The surface our binder covers is mostly one face of a helix, where alanines, threonines and a valine lie among charged and polar side chains. Beside it run a short strand, a proline-rich loop near the N terminus and part of a second helix. It belongs to an anti-sigma factor antagonist from Actinokineospora.

The target sequence is: MGPVPPRMGIRHDRTGAGGAEVPVLRLRGDIDLATRQTVDAALTVRLSRGPRLLVVDLTHVGFVGACGLTLLADAQRRARGDGGRVAVACCAPPVLRAMEVSSLLDEIAPYASVADALAANPGVSVPEQRGY

We start from this helical minibinder of 82 residues: MSVEELVEEGLRAEEPYKEIVREGKRRGFSPDEIVEALFRASRKLRDEDASRHKGEALMEVYGDDEESIERALQAWARMDEQ

The predicted pose of the binder on its target:
């Protein structure tokens, strides 16, 4: 439990709002060319489980390179194709700025925290009701 | 034949990572040996297949064992530092 820390930390967790458990992929460190394959493998494992909502927690990630931003946006598109959603939680100003510079801020649409992502995306609700 | 040779042969033949894992299991290699060899060989051969195939390999080897999957992912992140 106390060996040399990895460049990238990856944890799978589950948390809920209102009693439902939502999978949370918690990342630490940097997402760059050296780590992107490992992050993508982790995303693939979680998405292949078919969740209605997956939260990707970047609140402990200090840097995301262009390849990482593309990876996140791609994961969101993959989830939508399967009828689910990926919500990204991010608060570090350099990461938010990287999204703005890459013109991906609106597509990724990050939340400030995992709690905010959960509150905005109840895992059991239908995406949108007809009748309005 | 070593697990390394099996994996390298499969990657050169462009076999899906999932099928390489299945063959390794059939030959009696441990799950951890297969996964470690696959990731080392893919880096050595500079196989830049979509990393989604590596995620599928993890699920094929470990199934629902989330702790083993997480451990493997963290170990691979450390390999980038060697």
């Amino acid at each position: 439990m106390g060996p040399v820390p990895p460049r990238m930390g990856i944890r799978h967790d589950r948390t809920g709002a209102g009693g439902a458990e939502v999978p949370v992929l918690r990342l630490r460190g940097d997402i760059d060319l050296a780590t992107r394959q490992t992050v993508d493998a982790a995303l693939t494992v979680r998405l292949s489980r078919g969740p209605r909502l997956l939260v990707v927690d970047l609140t402990h990630v200090g840097f995301v390179g262009a390849c990482g931003l593309t990876l996140l946006a791609d994961a969101q598109r993959r989830a939508r194709g399967d009828g689910g959603r990926v919500a990204v939680a991010c608060c570090a100003p350099p990461v938010l700025r990287a999204m703005e510079v890459s013109s991906l801020l609106d597509e990724i649409a990050p939340y400030a925290s995992v709690a905010d992502a959960l509150a905005a995306n109840p895992g059991v609700s239908v995406p949108e009701q007809r009748g309005y | 034949m070593s697990v390394e040779e099996l994996v390298e042969e499969g990657l050169r033949a462009e076999e899906p990572y999932k099928e390489i894992v299945r063959e390794g299991k059939r030959r009696g290699f441990s799950p951890d040996e297969i996964v470690e060899a696959l990731f080392r060989a893919s880096r050595k051969l500079r196989d830049e297949d979509a990393s989604r195939h590596k995620g599928e390999a993890l699920m094929e080897v470990y199934g629902d064992d989330e702790e083993s999957i997480e451990r493997a992912l963290q170990a691979w992140a450390r390999m980038d530092e060697q």

Every structure and every binding outcome here is a computer prediction, and none is a measurement. Edits are always in the binder, and each mutant is made from, and compared with, the best design so far, which we call the template.

Take Arg52→Thr/Glu56→Asn, both in the binder's fourth helix. The starting design cannot be placed reliably on the target, so we cannot say what either residue touches. Could this pair weaken the interaction? Yes, it is predicted to weaken it. The mutant has no reliable placement either. Threonine and asparagine suit a helix less well than the residues they replace, which may matter, but we cannot divide the blame.

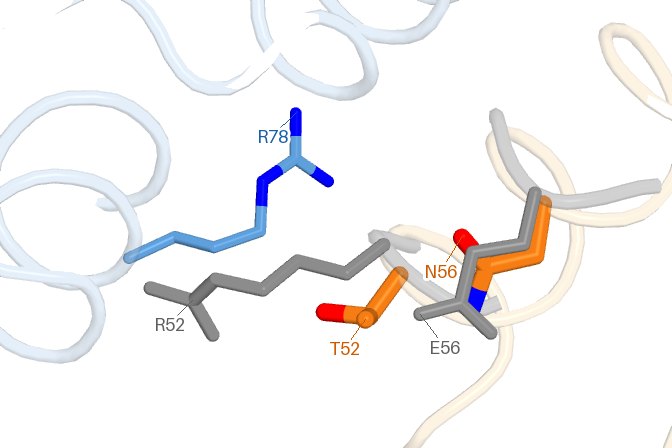
Arg52→Thr/Glu56→Asn near target Arg78, in an overlay with old side chains gray, new ones orange and target residues blue. Each close-up shows one of several predicted models, with close polar atoms joined by dashes; the discussion ignores those that don't recur across predictions.

Now put a ring in place of that arginine and change nothing else. Up, down, or flat: how does Arg52→Pro affect binding? Down, says the prediction. There are no trustworthy contacts to inspect, but proline lacks a backbone amide hydrogen and can distort a helix. Losing the arginine, as both mutants do, is another possible cause.

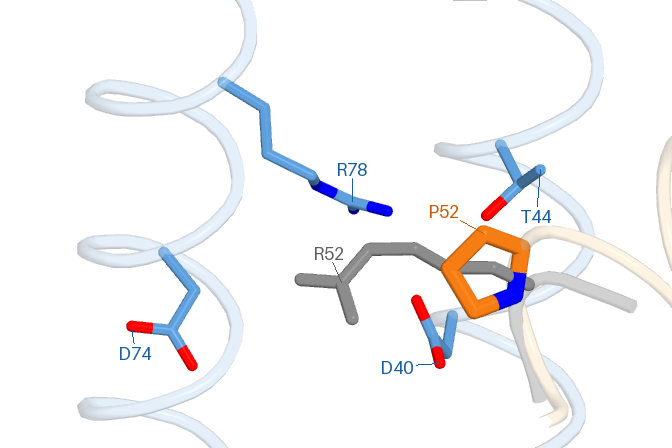
Arg52→Pro with target Asp40, Thr44, Asp74 and Arg78.

Lys54→Gln/Ile69→Val removes a charge from the fourth helix and a methyl group from the fifth, at positions whose partners are unknown. Is it expected to enhance affinity or reduce it? It is expected to reduce it. How this mutant sits on the target is uncertain, so contacts offer no explanation.

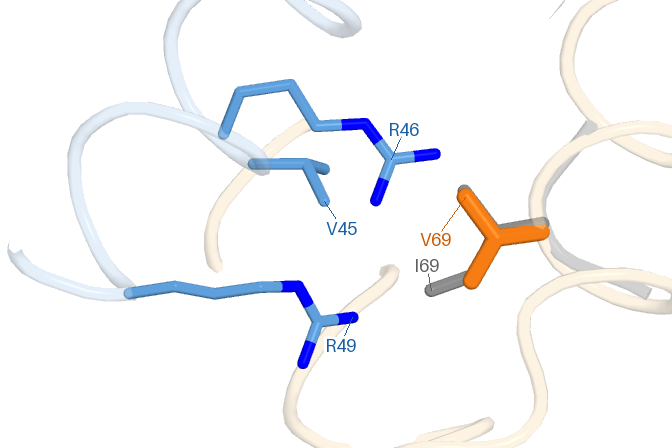
Ile69→Val with target Val45, Arg46 and Arg49.

Asp80→Lys reverses a charge near the end of the fifth helix, where we cannot assign the aspartate a partner. Which bin would you choose: stronger binder, weaker binder, or no change? A weaker binder, as modelled. No dependable docking emerges, and we cannot tell whether losing the acid or gaining the amine matters more.

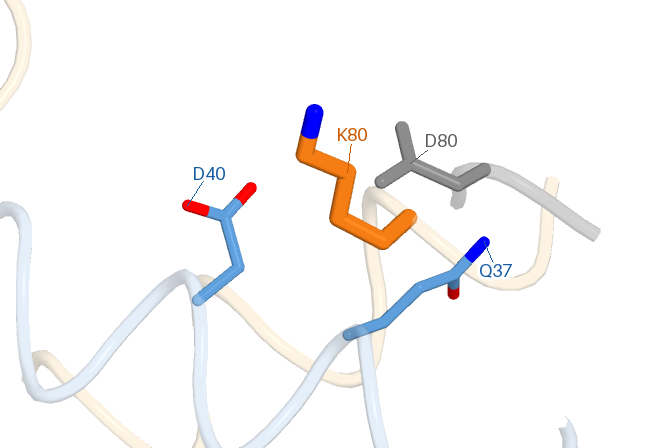
Asp80→Lys in an overlay, with target Gln37 and Asp40.

Arg52→Lys/Asp80→Gln keeps the positive charge at one position and neutralizes the other, on the same unplaced template. Could it weaken the interaction? Yes, the computed binding falls, and the complex remains ill defined. Perhaps lysine cannot stand in for arginine's broad guanidinium group, or perhaps the aspartate is missed.

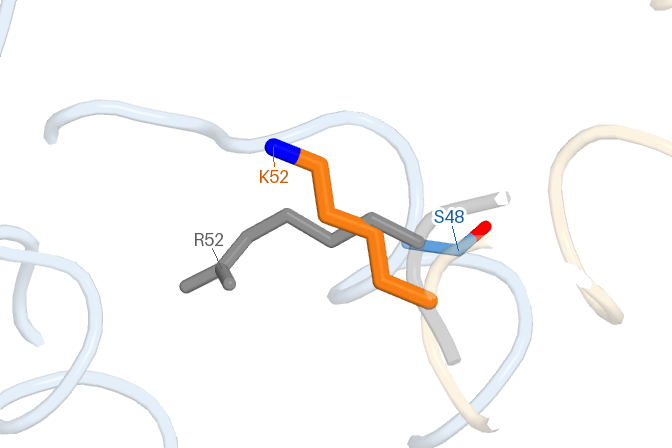
Arg52→Lys in an overlay, with target Ser48.

Both edits of Ala77→Val/Asp80→Arg enlarge side chains in the fifth helix, whose contacts are still unknown. Does binding go up, go down, or stay flat? It is predicted to go down, again without a credible arrangement of the two proteins. Every mutant lacking the binder's Asp80 has fared worse, which suggests the acid is useful, although branched valine may carry its own cost in a helix.

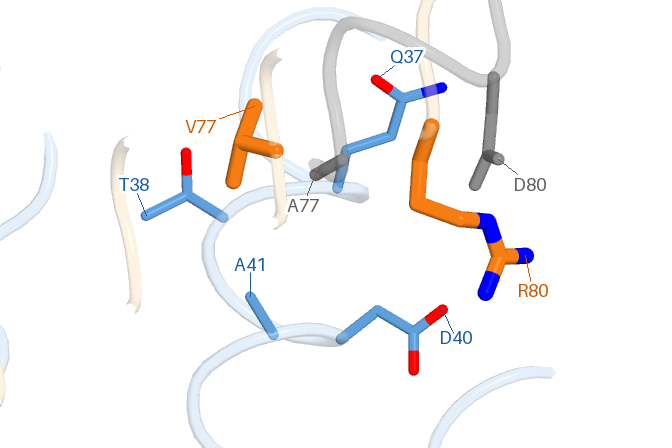
Ala77→Val/Asp80→Arg in an overlay, with target Gln37, Thr38, Asp40 and Ala41.

Arg52→Tyr/Met59→Arg adds an aromatic ring and moves a positive charge two turns along the fourth helix. Neither old residue has an established partner. Is the pair affinity-enhancing or affinity-reducing? Expected to be reducing. With no firm placement, we can only note that this is another mutant without the binder's Arg52.

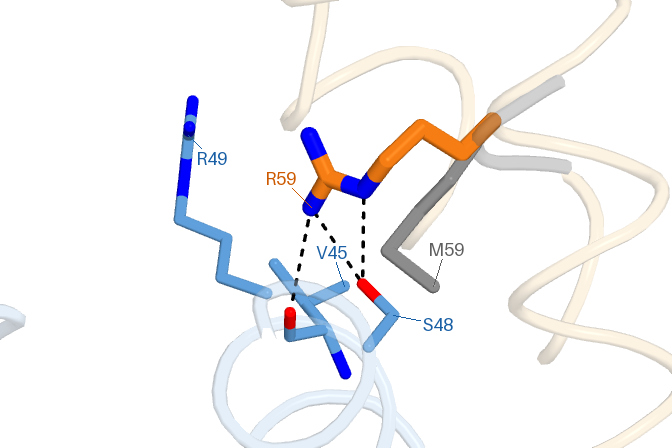
Met59→Arg in an overlay, with target Val45, Ser48 and Arg49.

Met59→Gln/Leu73→Arg makes two hydrophobic positions polar, one in the fourth helix and one in the fifth, both without known contacts. Stronger binder, weaker binder, or no change? The prediction is a weaker binder. Its position on the target is unresolved, though giving up nonpolar surface could leave it less to bury.

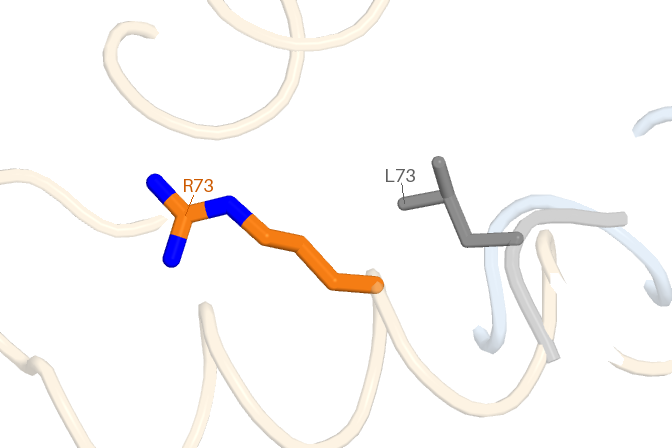
Leu73→Arg in an overlay of the two designs.

Ser51→Gly removes a small side chain early in the fourth helix, where the serine's partners are likewise unknown. Could it weaken the interaction? Unlikely; it is predicted to strengthen it greatly. The binder now takes a well-defined position, with Gly51 just brushing target Gln37, Asp40 and Ala41. Glycine usually destabilizes a helix, so the likely benefit is room: the two helices may approach so closely that even serine is in the way. This mutant becomes the template.

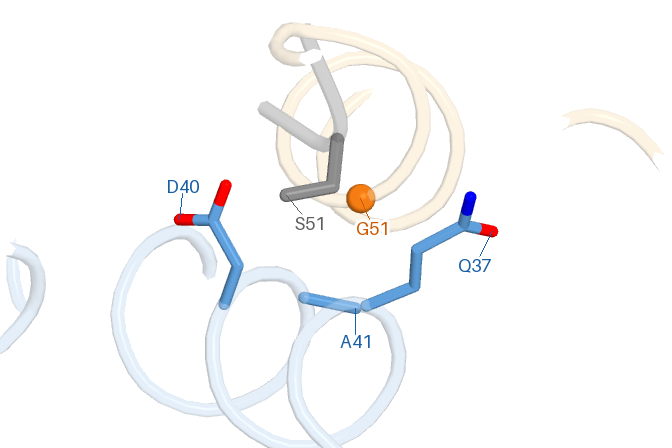
Ser51→Gly with target Gln37, Asp40 and Ala41.

One turn along, the binder's Gly55 lightly touches target Ala41, Thr44 and Val45. Up, down, or flat: what does Gly55→Tyr do to binding? Far down, in the prediction, and the binder no longer has a reliable placement. This stretch of target helix probably offers no pocket for a ring, so tyrosine would hold the two surfaces apart.

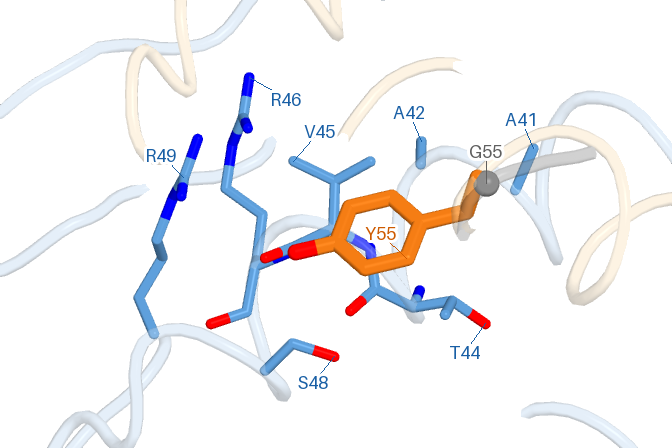
Gly55→Tyr in an overlay, with target residues including Ala41, Thr44 and Val45.

Next comes Gln74→Ile/Arg78→Lys, in the fifth helix. The binder's Gln74 rests against target Ile10 and hydrogen-bonds to its backbone, while the binder's Arg78 grazes target Pro6. Should we expect enhanced or reduced affinity? Reduced affinity is expected. Ile74 hardly reaches target Ile10, and Lys78 finds no lasting partner. Elsewhere, binder Leu45 loses its backbone hydrogen bond to target Gln37, and binder Ala77 its contact with target Met8. Isoleucine's side chain cannot hydrogen-bond to a strand edge, a plausible cause, though the edits are not tested separately.

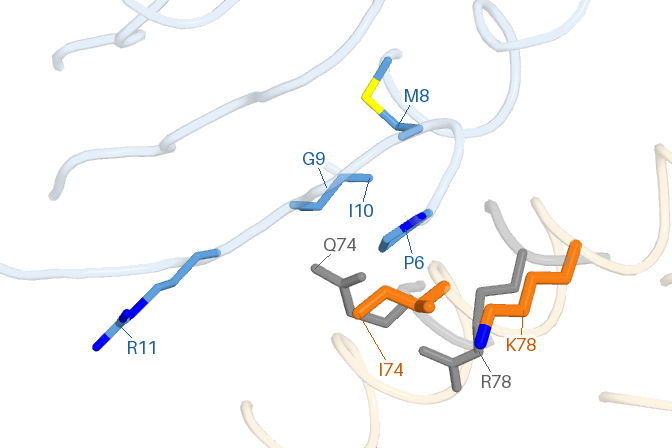
Gln74→Ile/Arg78→Lys with target Pro6, Met8, Gly9, Ile10 and Arg11.

The binder's Glu56, in the fourth helix, only skims target Thr44. Where does Glu56→Asn belong on its own: stronger binder, weaker binder, or no change? Essentially no change is predicted, and we keep the template. Asn56 makes glancing contact with target Thr44 and Ser48, and binder Met59 now leans on target Arg49. The acid seems dispensable. That casts suspicion on Arg52→Thr in our first mutant, although the template was different there.

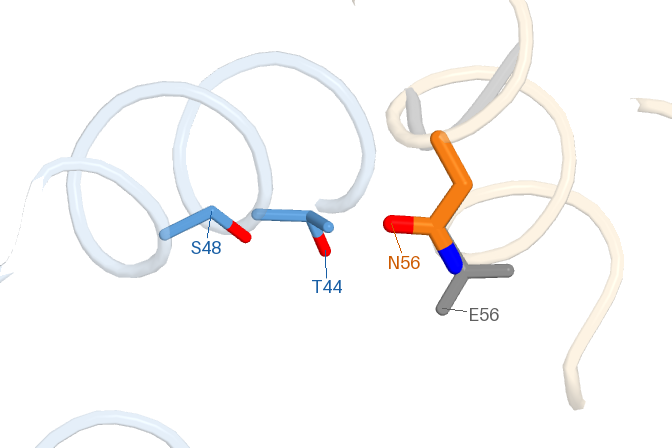
Glu56→Asn with target Thr44 and Ser48.

From the binder's fifth helix, Leu73 presses against target Ala41 and Ala42. Could Leu73→His weaken the interaction? Yes, and the predicted loss is large, with no dependable docking left. Alanine methyl groups offer nothing to histidine's ring nitrogens, so we can infer that this patch prefers an aliphatic partner.

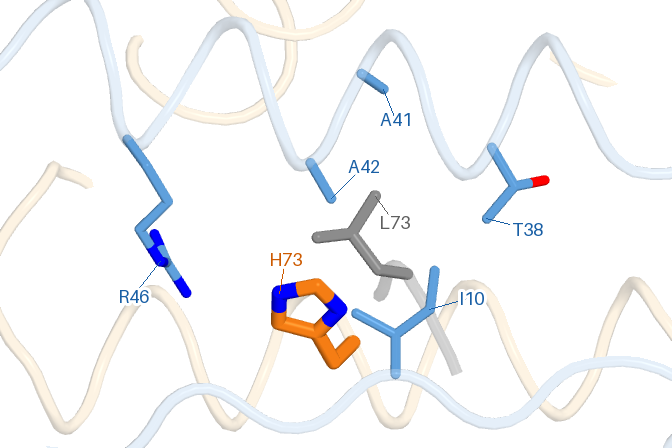
Leu73→His in an overlay, with target Ile10, Thr38, Ala41, Ala42 and Arg46.

Back in the fourth helix, the binder's Met59 lies across target Val45 and Ser48. Does Met59→Ala send binding up, send it down, or leave it flat? Up, as computed, and this is our new template. Ala59 only brushes those residues, but binder Leu58 now settles onto target Val45, and the backbones of binder Glu48 and Gly51 hydrogen-bond to target Gln37. In exchange, target Gln37 loses its bonds to binder Lys54 and the Leu45 backbone, and target Asp40 its bond to the backbone of binder Arg52. The shorter side chain probably lets the whole helix reseat.

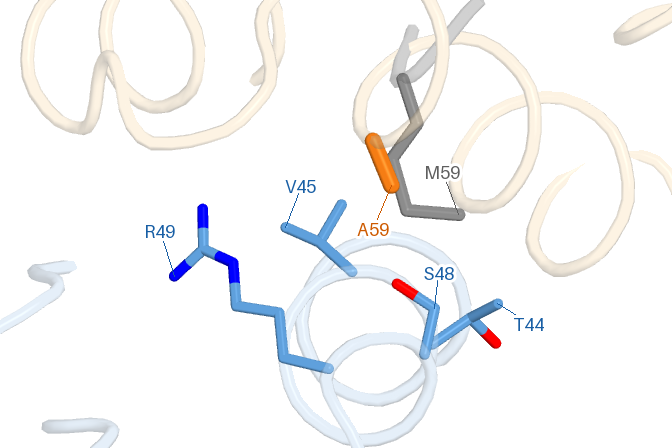
Met59→Ala with target Thr44, Val45, Ser48 and Arg49.

The binder's Trp76, in the fifth helix, covers target Gln37, Thr38 and Ala41. Is Trp76→Met affinity-enhancing or affinity-reducing? Expected to be neither, so tryptophan stays. Methionine reaches the same residues, and binder Asp80 gains a hydrogen bond to target Thr38, while the backbone bonds from binder Glu48 and Gly51 to target Gln37 disappear. A flexible nonpolar chain apparently serves about as well as the ring.

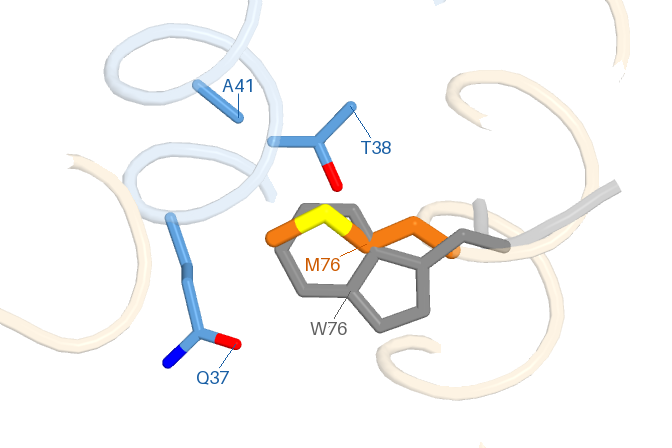
Trp76→Met with target Gln37, Thr38 and Ala41.

Earlier in that helix, the binder's Glu70 sits against target Arg11 and His12. How would you sort Glu70→Lys: stronger binder, weaker binder, or no change? A much weaker binder is predicted. The lysine holds no consistent contact with the target. Although the glutamate shows no salt bridge, its negative charge probably suits the neighborhood of an arginine, where a positive one would be repelled.

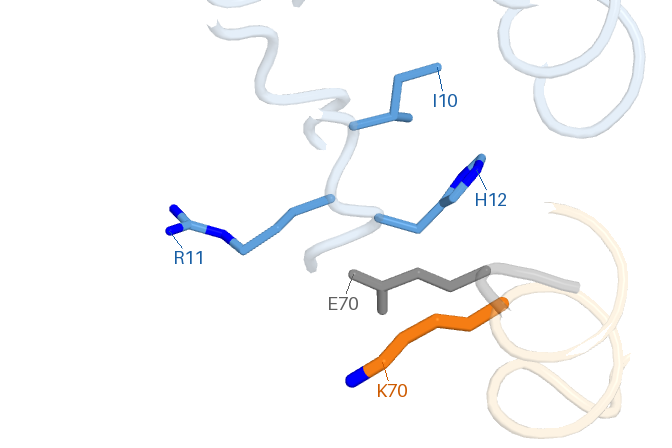
Glu70→Lys with target Ile10, Arg11 and His12.

Consider Lys54→Met/Glu81→Ala. In this template, the fourth helix's Lys54 has no regular partner on the target, while Glu81, at the end of the fifth, lies against target Arg7 and hydrogen-bonds to its backbone. Could the pair weaken the interaction? Unlikely; the modelled binding strengthens, and both edits are kept. Met54 also lacks a regular partner, Ala81 nestles against target Pro6, and binder Asp80 gains a hydrogen bond to target Thr38. A methyl group may suit the proline ring, or methionine may help within the binder itself, but neither edit can be credited alone.

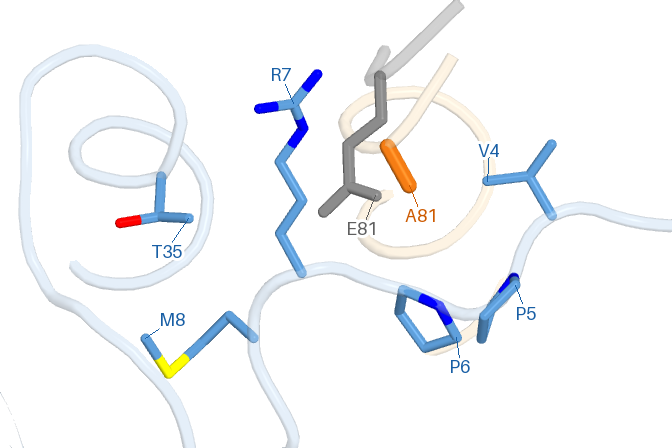
Glu81→Ala with target Val4, Pro5, Pro6, Arg7, Met8 and Thr35.

The best design of the series therefore carries Ser51→Gly/Lys54→Met/Met59→Ala/Glu81→Ala. It is predicted to bind far better than the start, with a confidently modelled interface.

Its sequence is: MSVEELVEEGLRAEEPYKEIVREGKRRGFSPDEIVEALFRASRKLRDEDAGRHMGEALAEVYGDDEESIERALQAWARMDAQ

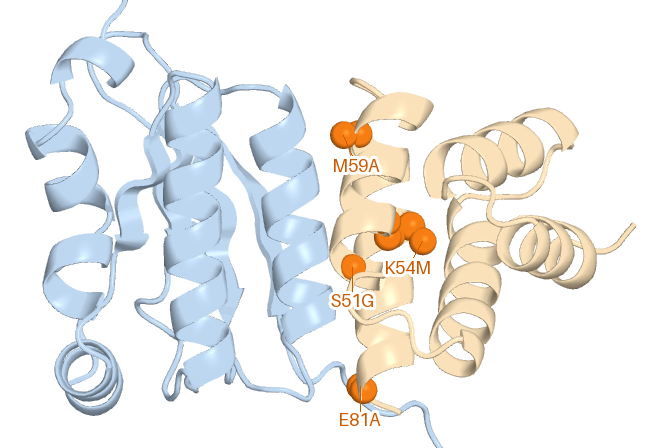
The whole final complex, with the target pale blue, the binder pale orange and the side chains that differ from the start as orange spheres.

So what does this target want? The predictions favor a binder whose fourth helix presents very small residues to the target helix: glycine at 51 and 55, and alanine at 59. Nonpolar side chains flank that close approach. Binder Leu58 and Ile69 meet target Val45, binder Leu73 covers target Ala41, Ala42 and Val45, and binder position 76 meets target Thr38 with either tryptophan or methionine.

Around this core, the predictions favor matched polar groups. The binder's backbone at 47, 48, 50 and 51 hydrogen-bonds to target Arg36 or Gln37. Binder Arg52 forms salt bridges with target Asp40 and Asp74, despite the target's Arg78 nearby, and binder Glu66 pairs with target Arg46 and Arg49, though it is never varied here. Along the fifth helix, the favored residues are an acid at 70, glutamine at 74 for the backbone of target Ile10, and aspartate at 80 for target Thr38. Alanine at 81 is favored together with methionine at 54, while position 56 accepts glutamate or asparagine.

What the predictions disfavor most is added bulk at binder positions 51 and 55, a polar ring at 73 and a positive charge at 70. Every mutant that replaces the binder's Arg52 or Asp80 also fares worse, though that evidence comes from designs with uncertain placement, often carrying a second edit.